An isoleucine on a strand, its backbone open to hydrogen bonding, marks the site addressed here on a bacterial DUF2442 domain-containing protein. The binder is an antibody Fv. Every structure and effect described is computed, and none comes from measurement.

Target sequence: MNSLEVEARTRKVWFDEENLWLLLYDGRQLSVPLSFFPRLLHATAEQRANLTISGGGTGLHWDEIDEDISVRGLLLGYGDQTVDRKNQAATG

Starting Fv: VH: EVTLKESGPALVKPTQTLTLTCTFSGFSLSTGGTRVGWIRQPPGKALEWLANINRTDIKDYNPSLKNRLTISKDTSKNQVVLTMTNMDPVDTATYYCARRYRNAFAVWGQGTMVTVSS VL: DIQMTQSPSSLSASVGDRVTITCLASEDIDSKLAWYQQKPGKAPKLLIYAASSLQSGVPSRFSGSGSGTDYTLTISSLQPEDFATYYCQQGGTTPWTFGGGTKVEIK

Predicted starting complex, target first:
């Protein structure tokens, strides 16, 4: 069974200047560029701290900034979907 | 002002399905980026979280009860509905709905007492 | 699931006393800790969120502190209206779990 077939469950999330970091319950660490998530990139430290981890670690939610991230999606490389929605809202 | 109110039956028989409705005002699930959750409290006992739902229809359930719970929303009516199947006398409790905000349940309904007995 | 151990289960104190209630999480909850007050027959009322942030409308005699696994609610000068049961709750990772409660009785 490869790592993508084992359901990834997030234990802890943190930020540095450039990245979103996840520690998984199986010991893996994942970093993802914040540029993939403009709402998180431009969020305050308080907004970033207002995180809910759901599904026993499979989902991440920042209710104040309407950001919802699938941990499976991060492992598969999906990251830029919020840019399209932000551009659409701004033109609307 | 944010308010929430629970409604549903006060008495159910064992094995029946409980349906509870939370009606709220002062915020909207369609535009607010908020959650509504359900919590219960058996008489004289601690609080237990059951489920919640957010604007984008993300649903979370207490895994100890996951096969018995369904949460849904009707955004046009400002309502959230919880169903709980196969009720048992141990499920006797006051059931609350509450608005979740800043990782806490900031505003609660008054609660509705549900008794499960023959 | 994250276990929340609250102590003491009950206490009695006089008006004006400083009261301290503790809450221990079974793992680091990153300060995602709430405190609630519940009076008999009433719904819980949020006092403190994010371990130390005072909810709007809550008297300043209530304060929260702690980090990691260890958290404390303090009432600096107990008032007659503070007779209630107090609950902690971790709010970071589902399922959201509550402590067993601390009943505060006024002498």
């Amino acid at each position: 069974m490869n790592s993508l077939e084992v359901e990834a469950r997030t234990r802890k999330v943190w930020f540095d200047e450039e990245n979103l970091w996840l520690l998984l319950y199986d010991g893996r660490q994942l970093s993802v560029p914040l540029s993939f998530f403009p709402r998180l990139l431009h969020a305050t430290a308080e907004q970033r701290a207002n995180l809910t981890i759901s599904g026993g670690g499979t989902g991440l939610h920042w209710d104040e900034i309407d950001e919802d991230i699938s941990v499976r999606g991060l492992l598969l490389g999906y990251g830029d979907q919020t840019v399209d929605r932000k551009n659409q809202a701004a033109t609307g | 002002e944010v308010t929430l109110k629970e409604s549903g039956p006060a008495l159910v028989k064992p094995t029946q399905t409980l349906t509870l409705t939370c009606t709220f005002s002062g915020f909207s699930l369609s535009t607010g980026g908020t959650r509504v959750g359900w919590i219960r409290q058996p008489p004289g006992k601690a609080l237990e979280w059951l489920a919640n739902i957010n604007r984008t229809d993300i649903k979370d359930y207490n895994p100890s009860l996951k096969n018995r719970l369904t949460i849904s929303k009707d955004t046009s009516k400002n309502q959230v509905v919880l169903t709980m199947t196969n009720m048992d006398p141990v499920d006797t409790a006051t059931y609350y709905c509450a608005r979740r905000y800043r990782n806490a349940f900031a505003v609660w309904g008054q609660g509705t007492m549900v008794t499960v007995s023959s | 699931d994250i276990q929340m151990t609250q102590s003491p289960s009950s206490l009695s104190a006089s008006v004006g006393d400083r009261v301290t209630i503790t809450c221990l999480a079974s793992e680091d909850i990153d300060s995602k800790l709430a405190w609630y007050q519940q009076k008999p027959g009433k719904a819980p009322k949020l006092l403190i969120y994010a371990a130390s942030s005072l909810q709007s409308g809550v008297p300043s005699r209530f304060s929260g502190s702690g980090s990691g696994t260890d958290y404390t609610l303090t009432i600096s000068s107990l008032q007659p209206e503070d007779f209630a049961t107090y609950y902690c709750q971790q709010g970071g990772t589902t399922p959201w779990t509550f402590g067993g409660g601390t009943k505060v009785e006024i002498k």

Binder residues are marked HC (heavy chain) or LC (light chain), and unmarked numbered residues belong to the target. Numbering is sequential along each chain. At the start, CDR-L3 pairs with the backbone of Ile53, while HC Arg35 and HC Arg55 form salt bridges with Asp63 and Asp66. Each design is made from and compared with the baseline, the best design so far.

## Design 1

Problem: HC Arg100, in CDR-H3, only grazes Thr52. What does HC Arg100Tyr do?

Solution: Predicted affinity increases, and this becomes the baseline. The tyrosine also just grazes Thr52. Elsewhere, HC Gly33 gains a backbone hydrogen bond with Asp63, while contacts with Glu64 and Asn50 disappear. These changes offer no clear explanation.

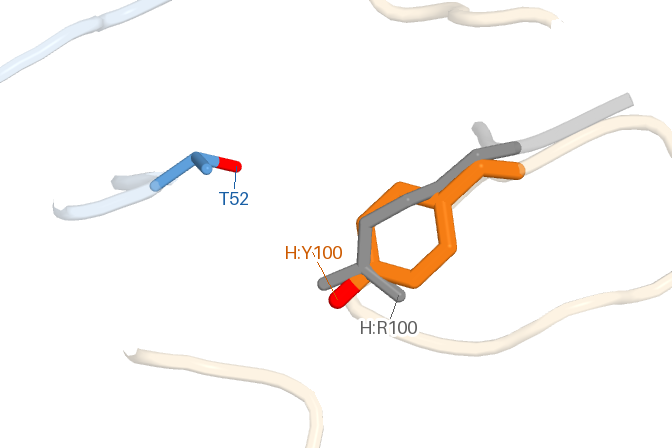
HC Arg100Tyr beside Thr52, with the old side chain gray, the new one orange and the target blue. The close-ups each come from a single predicted structure, whose polar contacts are dashed; only those that persist from model to model count as bonds in the text.

## Design 2

Problem: LC Gly92, in CDR-L3, pairs with the Ile53 backbone. How does LC Gly92Tyr fare?

Solution: It is favored by the calculation and carried forward. The tyrosine keeps the pairing, rests against Ile53 and hydrogen-bonds to the backbones of Arg11 and Val13. It probably fills space that glycine leaves empty.

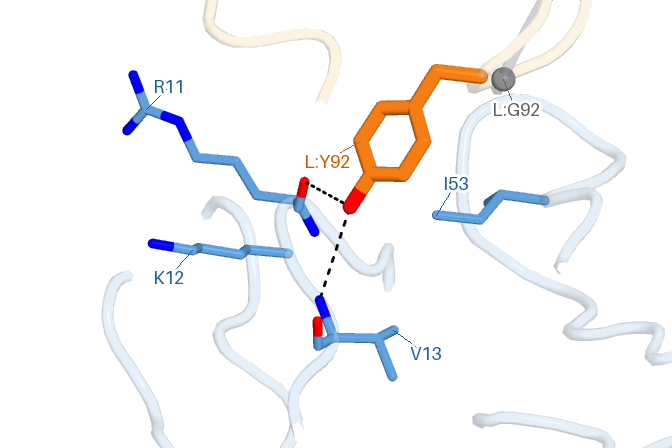
LC Gly92Tyr with Arg11, Lys12, Val13 and Ile53.

## Design 3

Problem: LC Glu27, in CDR-L1, lies against Tyr25 and hydrogen-bonds to it. What follows from LC Glu27Phe?

Solution: The predicted loss is large. Phenylalanine finds no lasting contact, and LC Lys32 loses its bond to the Ala49 backbone. Tyr25 seems to want a hydrogen-bond acceptor, which the ring cannot supply.

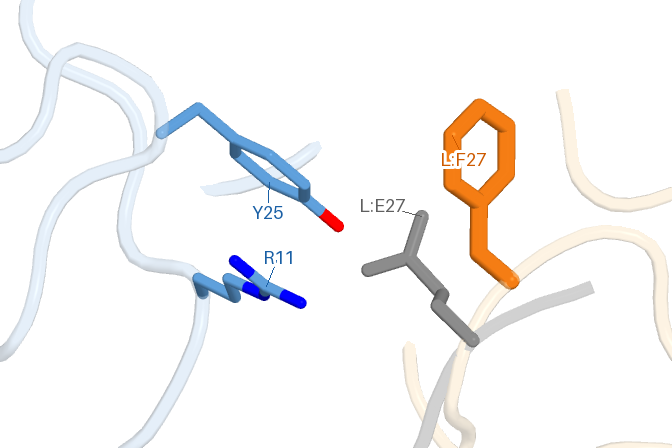
LC Glu27Phe with Arg11 and Tyr25.

## Design 4

Problem: HC Asn54 hydrogen-bonds to Asp63, HC Asn103 bonds to the Leu51 backbone, and LC Tyr92 engages Arg11, Val13 and Ile53. What does HC Asn54Tyr/HC Asn103Arg/LC Tyr92Ala do?

Solution: It is strongly disfavored by the calculation. The Fv cannot be placed reliably, so its new contacts are unknown and no single substitution can be blamed.

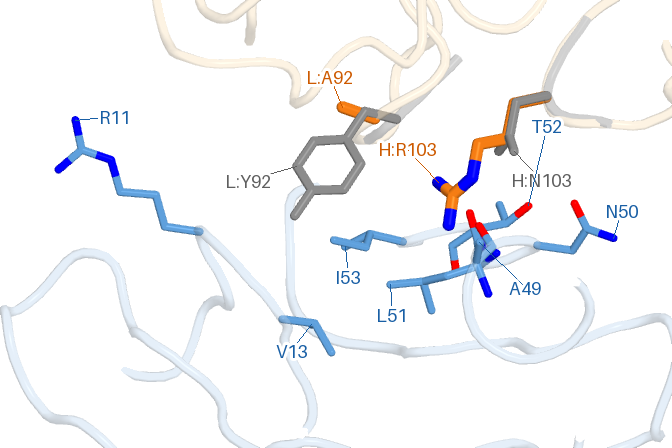
HC Asn103Arg/LC Tyr92Ala laid onto the baseline pose, near Arg11, Val13, Leu51 and Ile53.

## Design 5

Problem: LC Thr94, in CDR-L3, makes backbone bonds with Ile53 and Gly56, touches Ser54 and hydrogen-bonds to the Gly55 backbone. How does LC Thr94Val compare?

Solution: It is a poorer predicted binder. Valine retains Ile53 and Ser54 but loses both glycines, and HC Asp60 lets go of Ser54 and Gly55. Since valine resembles threonine in shape, the missing hydroxyl is the likely cause.

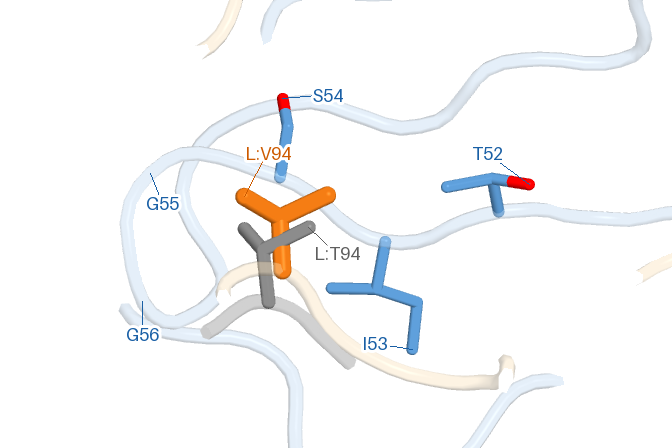
LC Thr94Val beside Thr52 through Gly56.

## Design 6

Problem: HC Tyr100 makes marginal contact with Thr52. What does the reversal HC Tyr100Arg do with LC Tyr92 present?

Solution: Predicted affinity decreases. Arginine gains a hydrogen bond to Thr52, while HC Asp60 loses its bond to Gly55. Together with Design 1, this suggests that arginine carries a cost here, perhaps through its charge.

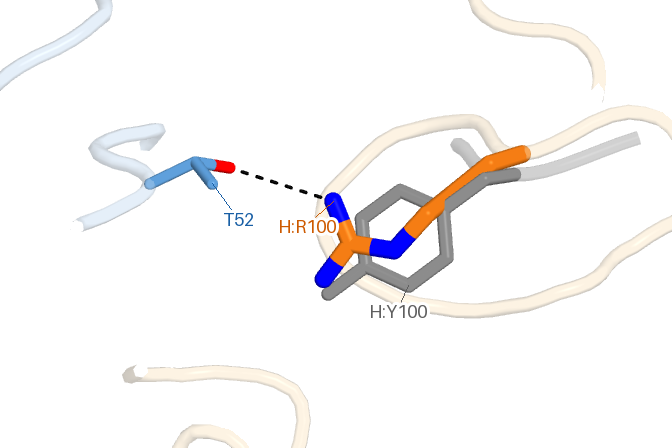
HC Tyr100Arg beside Thr52.

## Design 7

Problem: LC Thr94 contacts the stretch from Ile53 to Gly56. What happens with the larger side chain of LC Thr94Ile?

Solution: It is predicted to weaken binding. Isoleucine adds contact with Thr52, but the glycine bonds and HC Asp60 contacts vanish, as with valine. Extra nonpolar surface apparently cannot replace the hydroxyl.

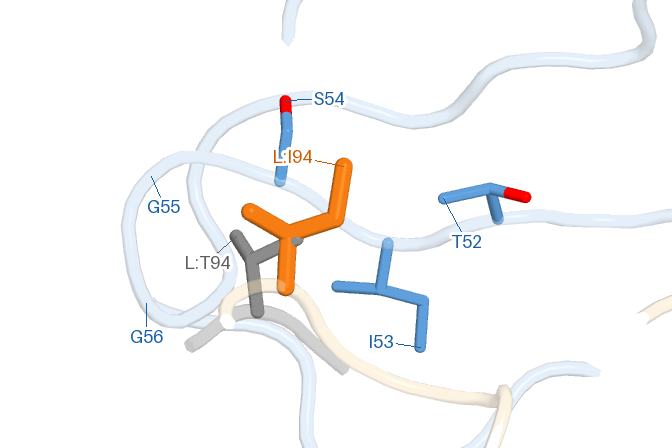
LC Thr94Ile beside Thr52 through Gly56.

## Design 8

Problem: HC Arg35, in CDR-H1, meets Asp63 in a salt bridge. How does HC Arg35Tyr fare?

Solution: The result is a predicted loss. Tyrosine still touches Asp63, without the salt bridge. This design alone cannot separate the lost charge from the added bulk of a rigid ring.

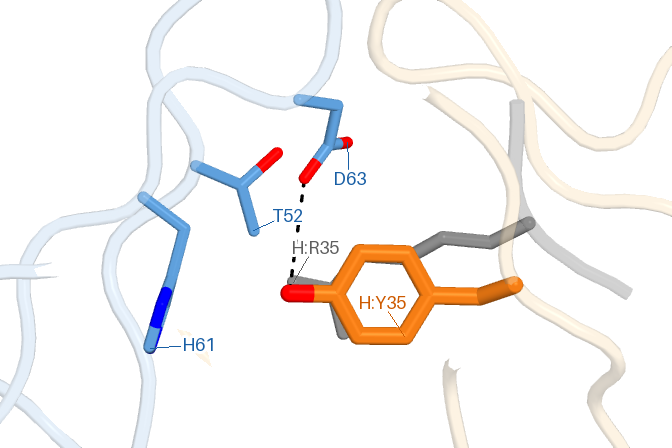
HC Arg35Tyr with Thr52, His61 and Asp63.

## Design 9

Problem: HC Gly33 pairs with the Asp63 backbone, HC Ile58 in CDR-H2 rests on His61 and Asp68, and HC Tyr100 skims Thr52. What does HC Gly33Asn/Ile58Gln/Tyr100Leu do?

Solution: The calculation disfavors it. Asparagine trades the backbone bond for contact with Glu64, glutamine hydrogen-bonds to His61 but leaves Asp68, and leucine has no stable partner. Any of these could contribute.

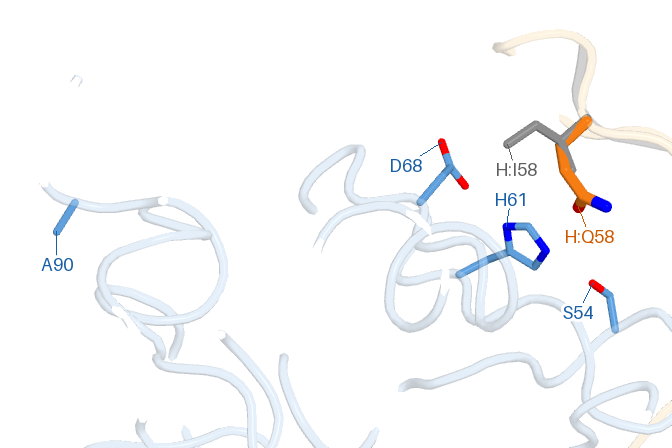
HC Ile58Gln with Ser54, His61 and Asp68.

## Design 10

Problem: HC Ile58 touches His61 and Asp68, while LC Tyr92 and LC Thr94 hold Ile53 and its surroundings. What follows from HC Ile58Ser/LC Tyr92Gly/LC Thr94Val?

Solution: Predicted affinity decreases sharply. Serine scarcely reaches its neighbors, and the bonds to Arg11, Val13, Gly55 and Gly56 go, although the Ile53 pairing survives. Designs 2 and 5 each disfavor one of these LC residues, so their costs probably accumulate.

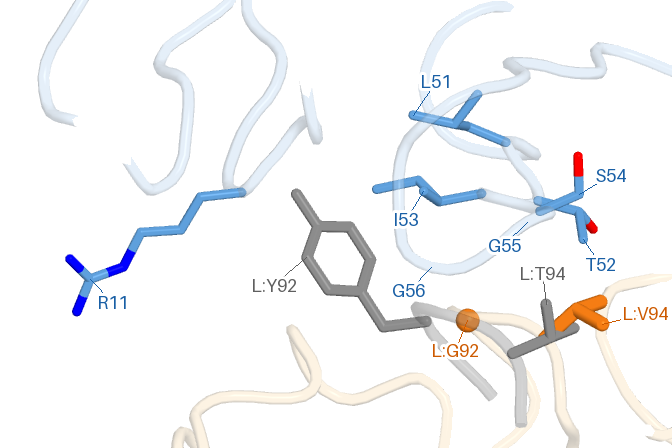
LC Tyr92Gly/Thr94Val with Arg11 and Leu51 through Gly56.

## Design 11

Problem: HC Arg102, in CDR-H3, forms a salt bridge with Glu46. What does HC Arg102Asn do?

Solution: Predicted binding is about the same, and the baseline stays. Asparagine merely brushes Asn50, suggesting that the bridge contributes little.

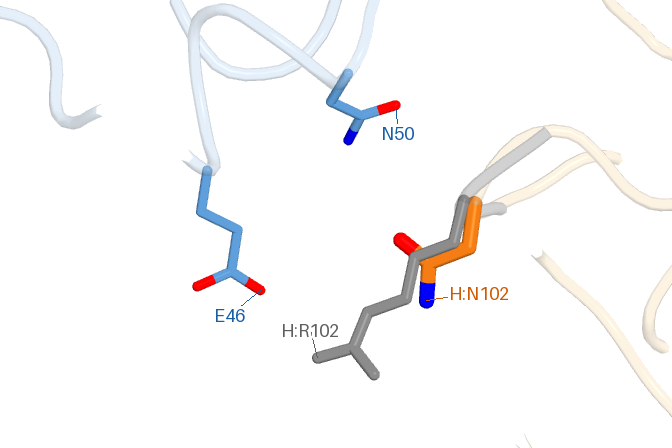
HC Arg102Asn with Glu46 and Asn50.

## Design 12

Problem: HC Ile58 contacts His61 and Asp68, HC Tyr100 grazes Thr52, and LC Thr93 lies against Ile53 and Gly56. How does HC Ile58Arg/HC Tyr100Trp/LC Thr93Ile compare?

Solution: It is a better predicted binder and becomes the baseline. Arginine hydrogen-bonds to His61 and forms salt bridges with Asp63 and Asp68. Tryptophan settles against Thr52, as does HC Arg35, and isoleucine keeps the threonine's partners. Positive charge plausibly suits the acidic patch, but no substitution is isolated.

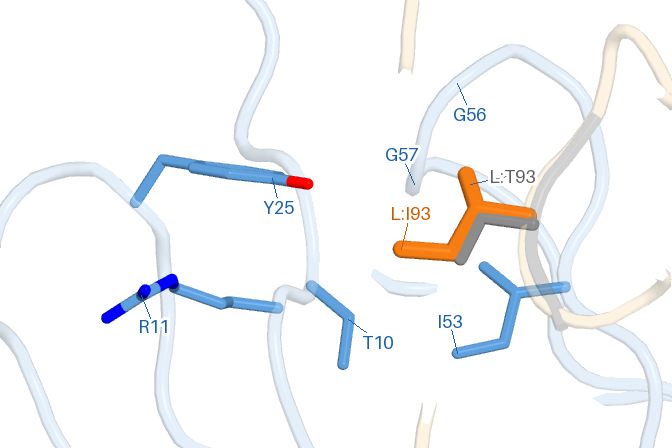
LC Thr93Ile with Tyr25, Ile53 and Gly56.

## Design 13

Problem: HC Trp100 now rests on Thr52. What happens with HC Trp100Glu?

Solution: The calculation shows no clear preference, so tryptophan stays. Glutamate makes no persistent contact, and other contacts shift, with HC Asn103 bonding to Thr52 and LC Tyr92 losing its Ile53 pairing. A ring appears dispensable, so Design 1 may mainly reflect removing arginine.

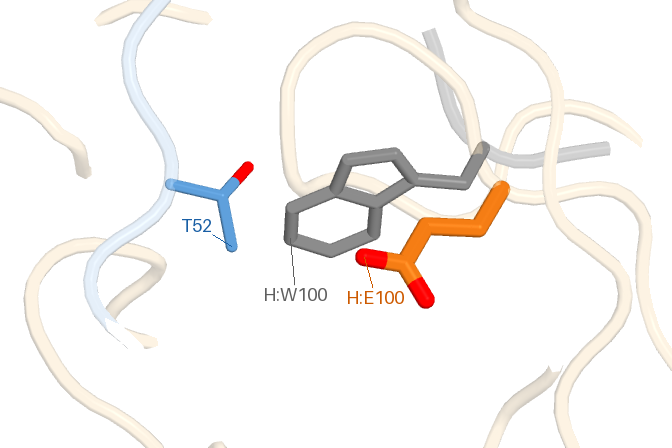
HC Trp100Glu beside Thr52.

## Design 14

Problem: HC Arg55 bridges to Asp66, HC Asn103 bonds to the Leu51 backbone, and LC Glu27 bonds to Tyr25. What does HC Arg55Lys/HC Asn103Tyr/LC Glu27Val do?

Solution: It is predicted to weaken binding. Lysine preserves the bridge, tyrosine exchanges the Leu51 bond for contact with Asn50, and valine hardly reaches Tyr25. A cost from losing Tyr25 would fit Design 3, though the effects cannot be separated.

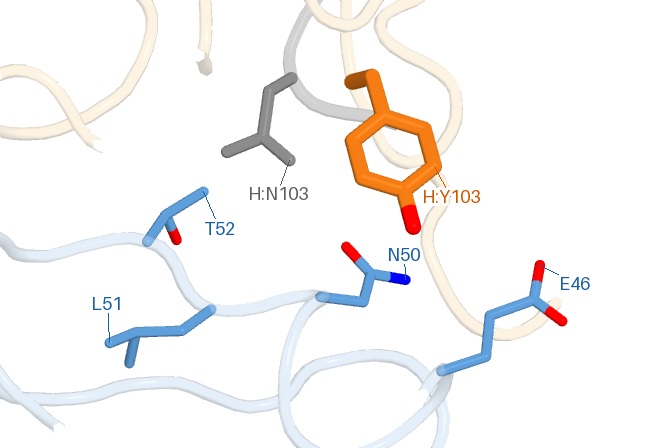
HC Asn103Tyr with Glu46, Asn50, Leu51 and Thr52.

## Design 15

Problem: LC Trp96, in CDR-L3, sits against Thr52. How does LC Trp96Lys fare?

Solution: It is a far poorer predicted binder. Lysine keeps no hold on the target. One lost contact hardly explains so large an effect, so the ring may also support the Fv's own loops.

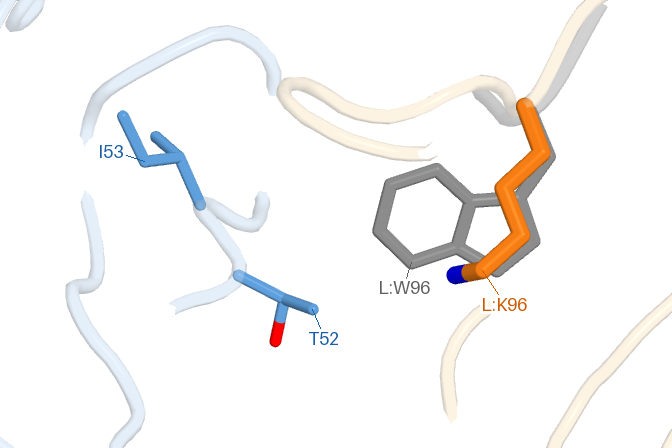
LC Trp96Lys with Thr52 and Ile53.

## Design 16

Problem: LC Thr94 touches Ser54 and bonds to the backbones of Ile53, Gly55 and Gly56. What follows from LC Thr94Ser?

Solution: Predicted affinity is essentially unchanged, and threonine stays. Serine gives up Ser54 but keeps the hydrogen bonds. Set beside valine and isoleucine, this points to the hydroxyl as the feature that matters.

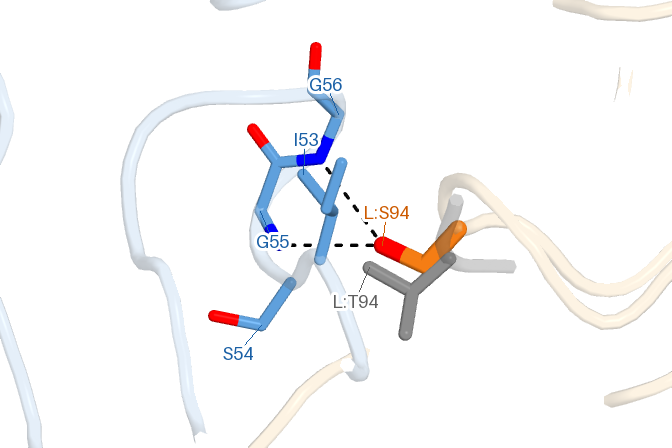
LC Thr94Ser beside Ile53 through Gly56.

## Design 17

Problem: HC Arg35 now hydrogen-bonds to Thr52 as well as bridging to Asp63. What does HC Arg35Leu do?

Solution: It brings no clear predicted gain or loss, and the baseline stands. Leucine only brushes Asp63, so the bridge seems dispensable here. Tyrosine's cost in Design 8 may reflect its shape, or HC Arg58, absent then, may now compensate at Asp63.

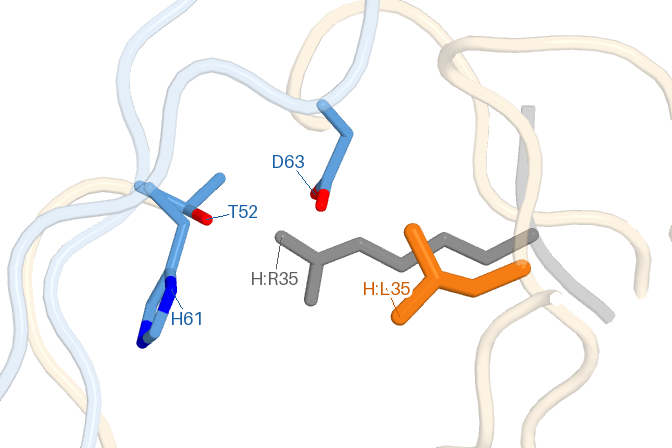
HC Arg35Leu with Thr52, His61 and Asp63.

## What the target wants

Design 12 is the best overall and a far better predicted binder than the start, from which it differs by HC Ile58Arg/Arg100Trp and LC Gly92Tyr/Thr93Ile.

Final Fv: VH: EVTLKESGPALVKPTQTLTLTCTFSGFSLSTGGTRVGWIRQPPGKALEWLANINRTDRKDYNPSLKNRLTISKDTSKNQVVLTMTNMDPVDTATYYCARWYRNAFAVWGQGTMVTVSS VL: DIQMTQSPSSLSASVGDRVTITCLASEDIDSKLAWYQQKPGKAPKLLIYAASSLQSGVPSRFSGSGSGTDYTLTISSLQPEDFATYYCQQGYITPWTFGGGTKVEIK

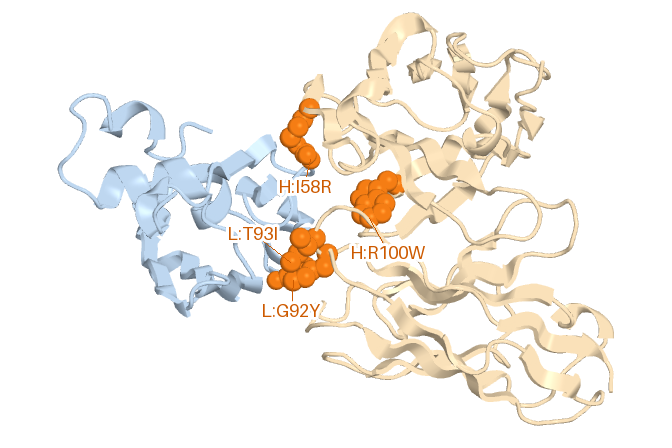
The final complex, with the target pale blue, the binder pale orange and side chains that differ from the start as orange spheres.

The predictions favor a CDR-L3 paired with the Ile53 backbone, with tyrosine at LC 92 against Ile53, a small hydroxyl side chain at LC 94 for the glycine loop, and tryptophan at LC 96 on Thr52. They also favor glutamate at LC 27 as a polar partner for Tyr25.

On the heavy chain, the favored model meets Asp63, Asp66 and Asp68 with basic side chains at HC 55 and HC 58, though neither position is tested alone. HC 35 tolerates leucine, HC 100 glutamate and HC 102 asparagine. The predictions argue against arginine at HC 100, tyrosine at HC 35, nonpolar replacements at LC 94, and especially phenylalanine at LC 27 or lysine at LC 96.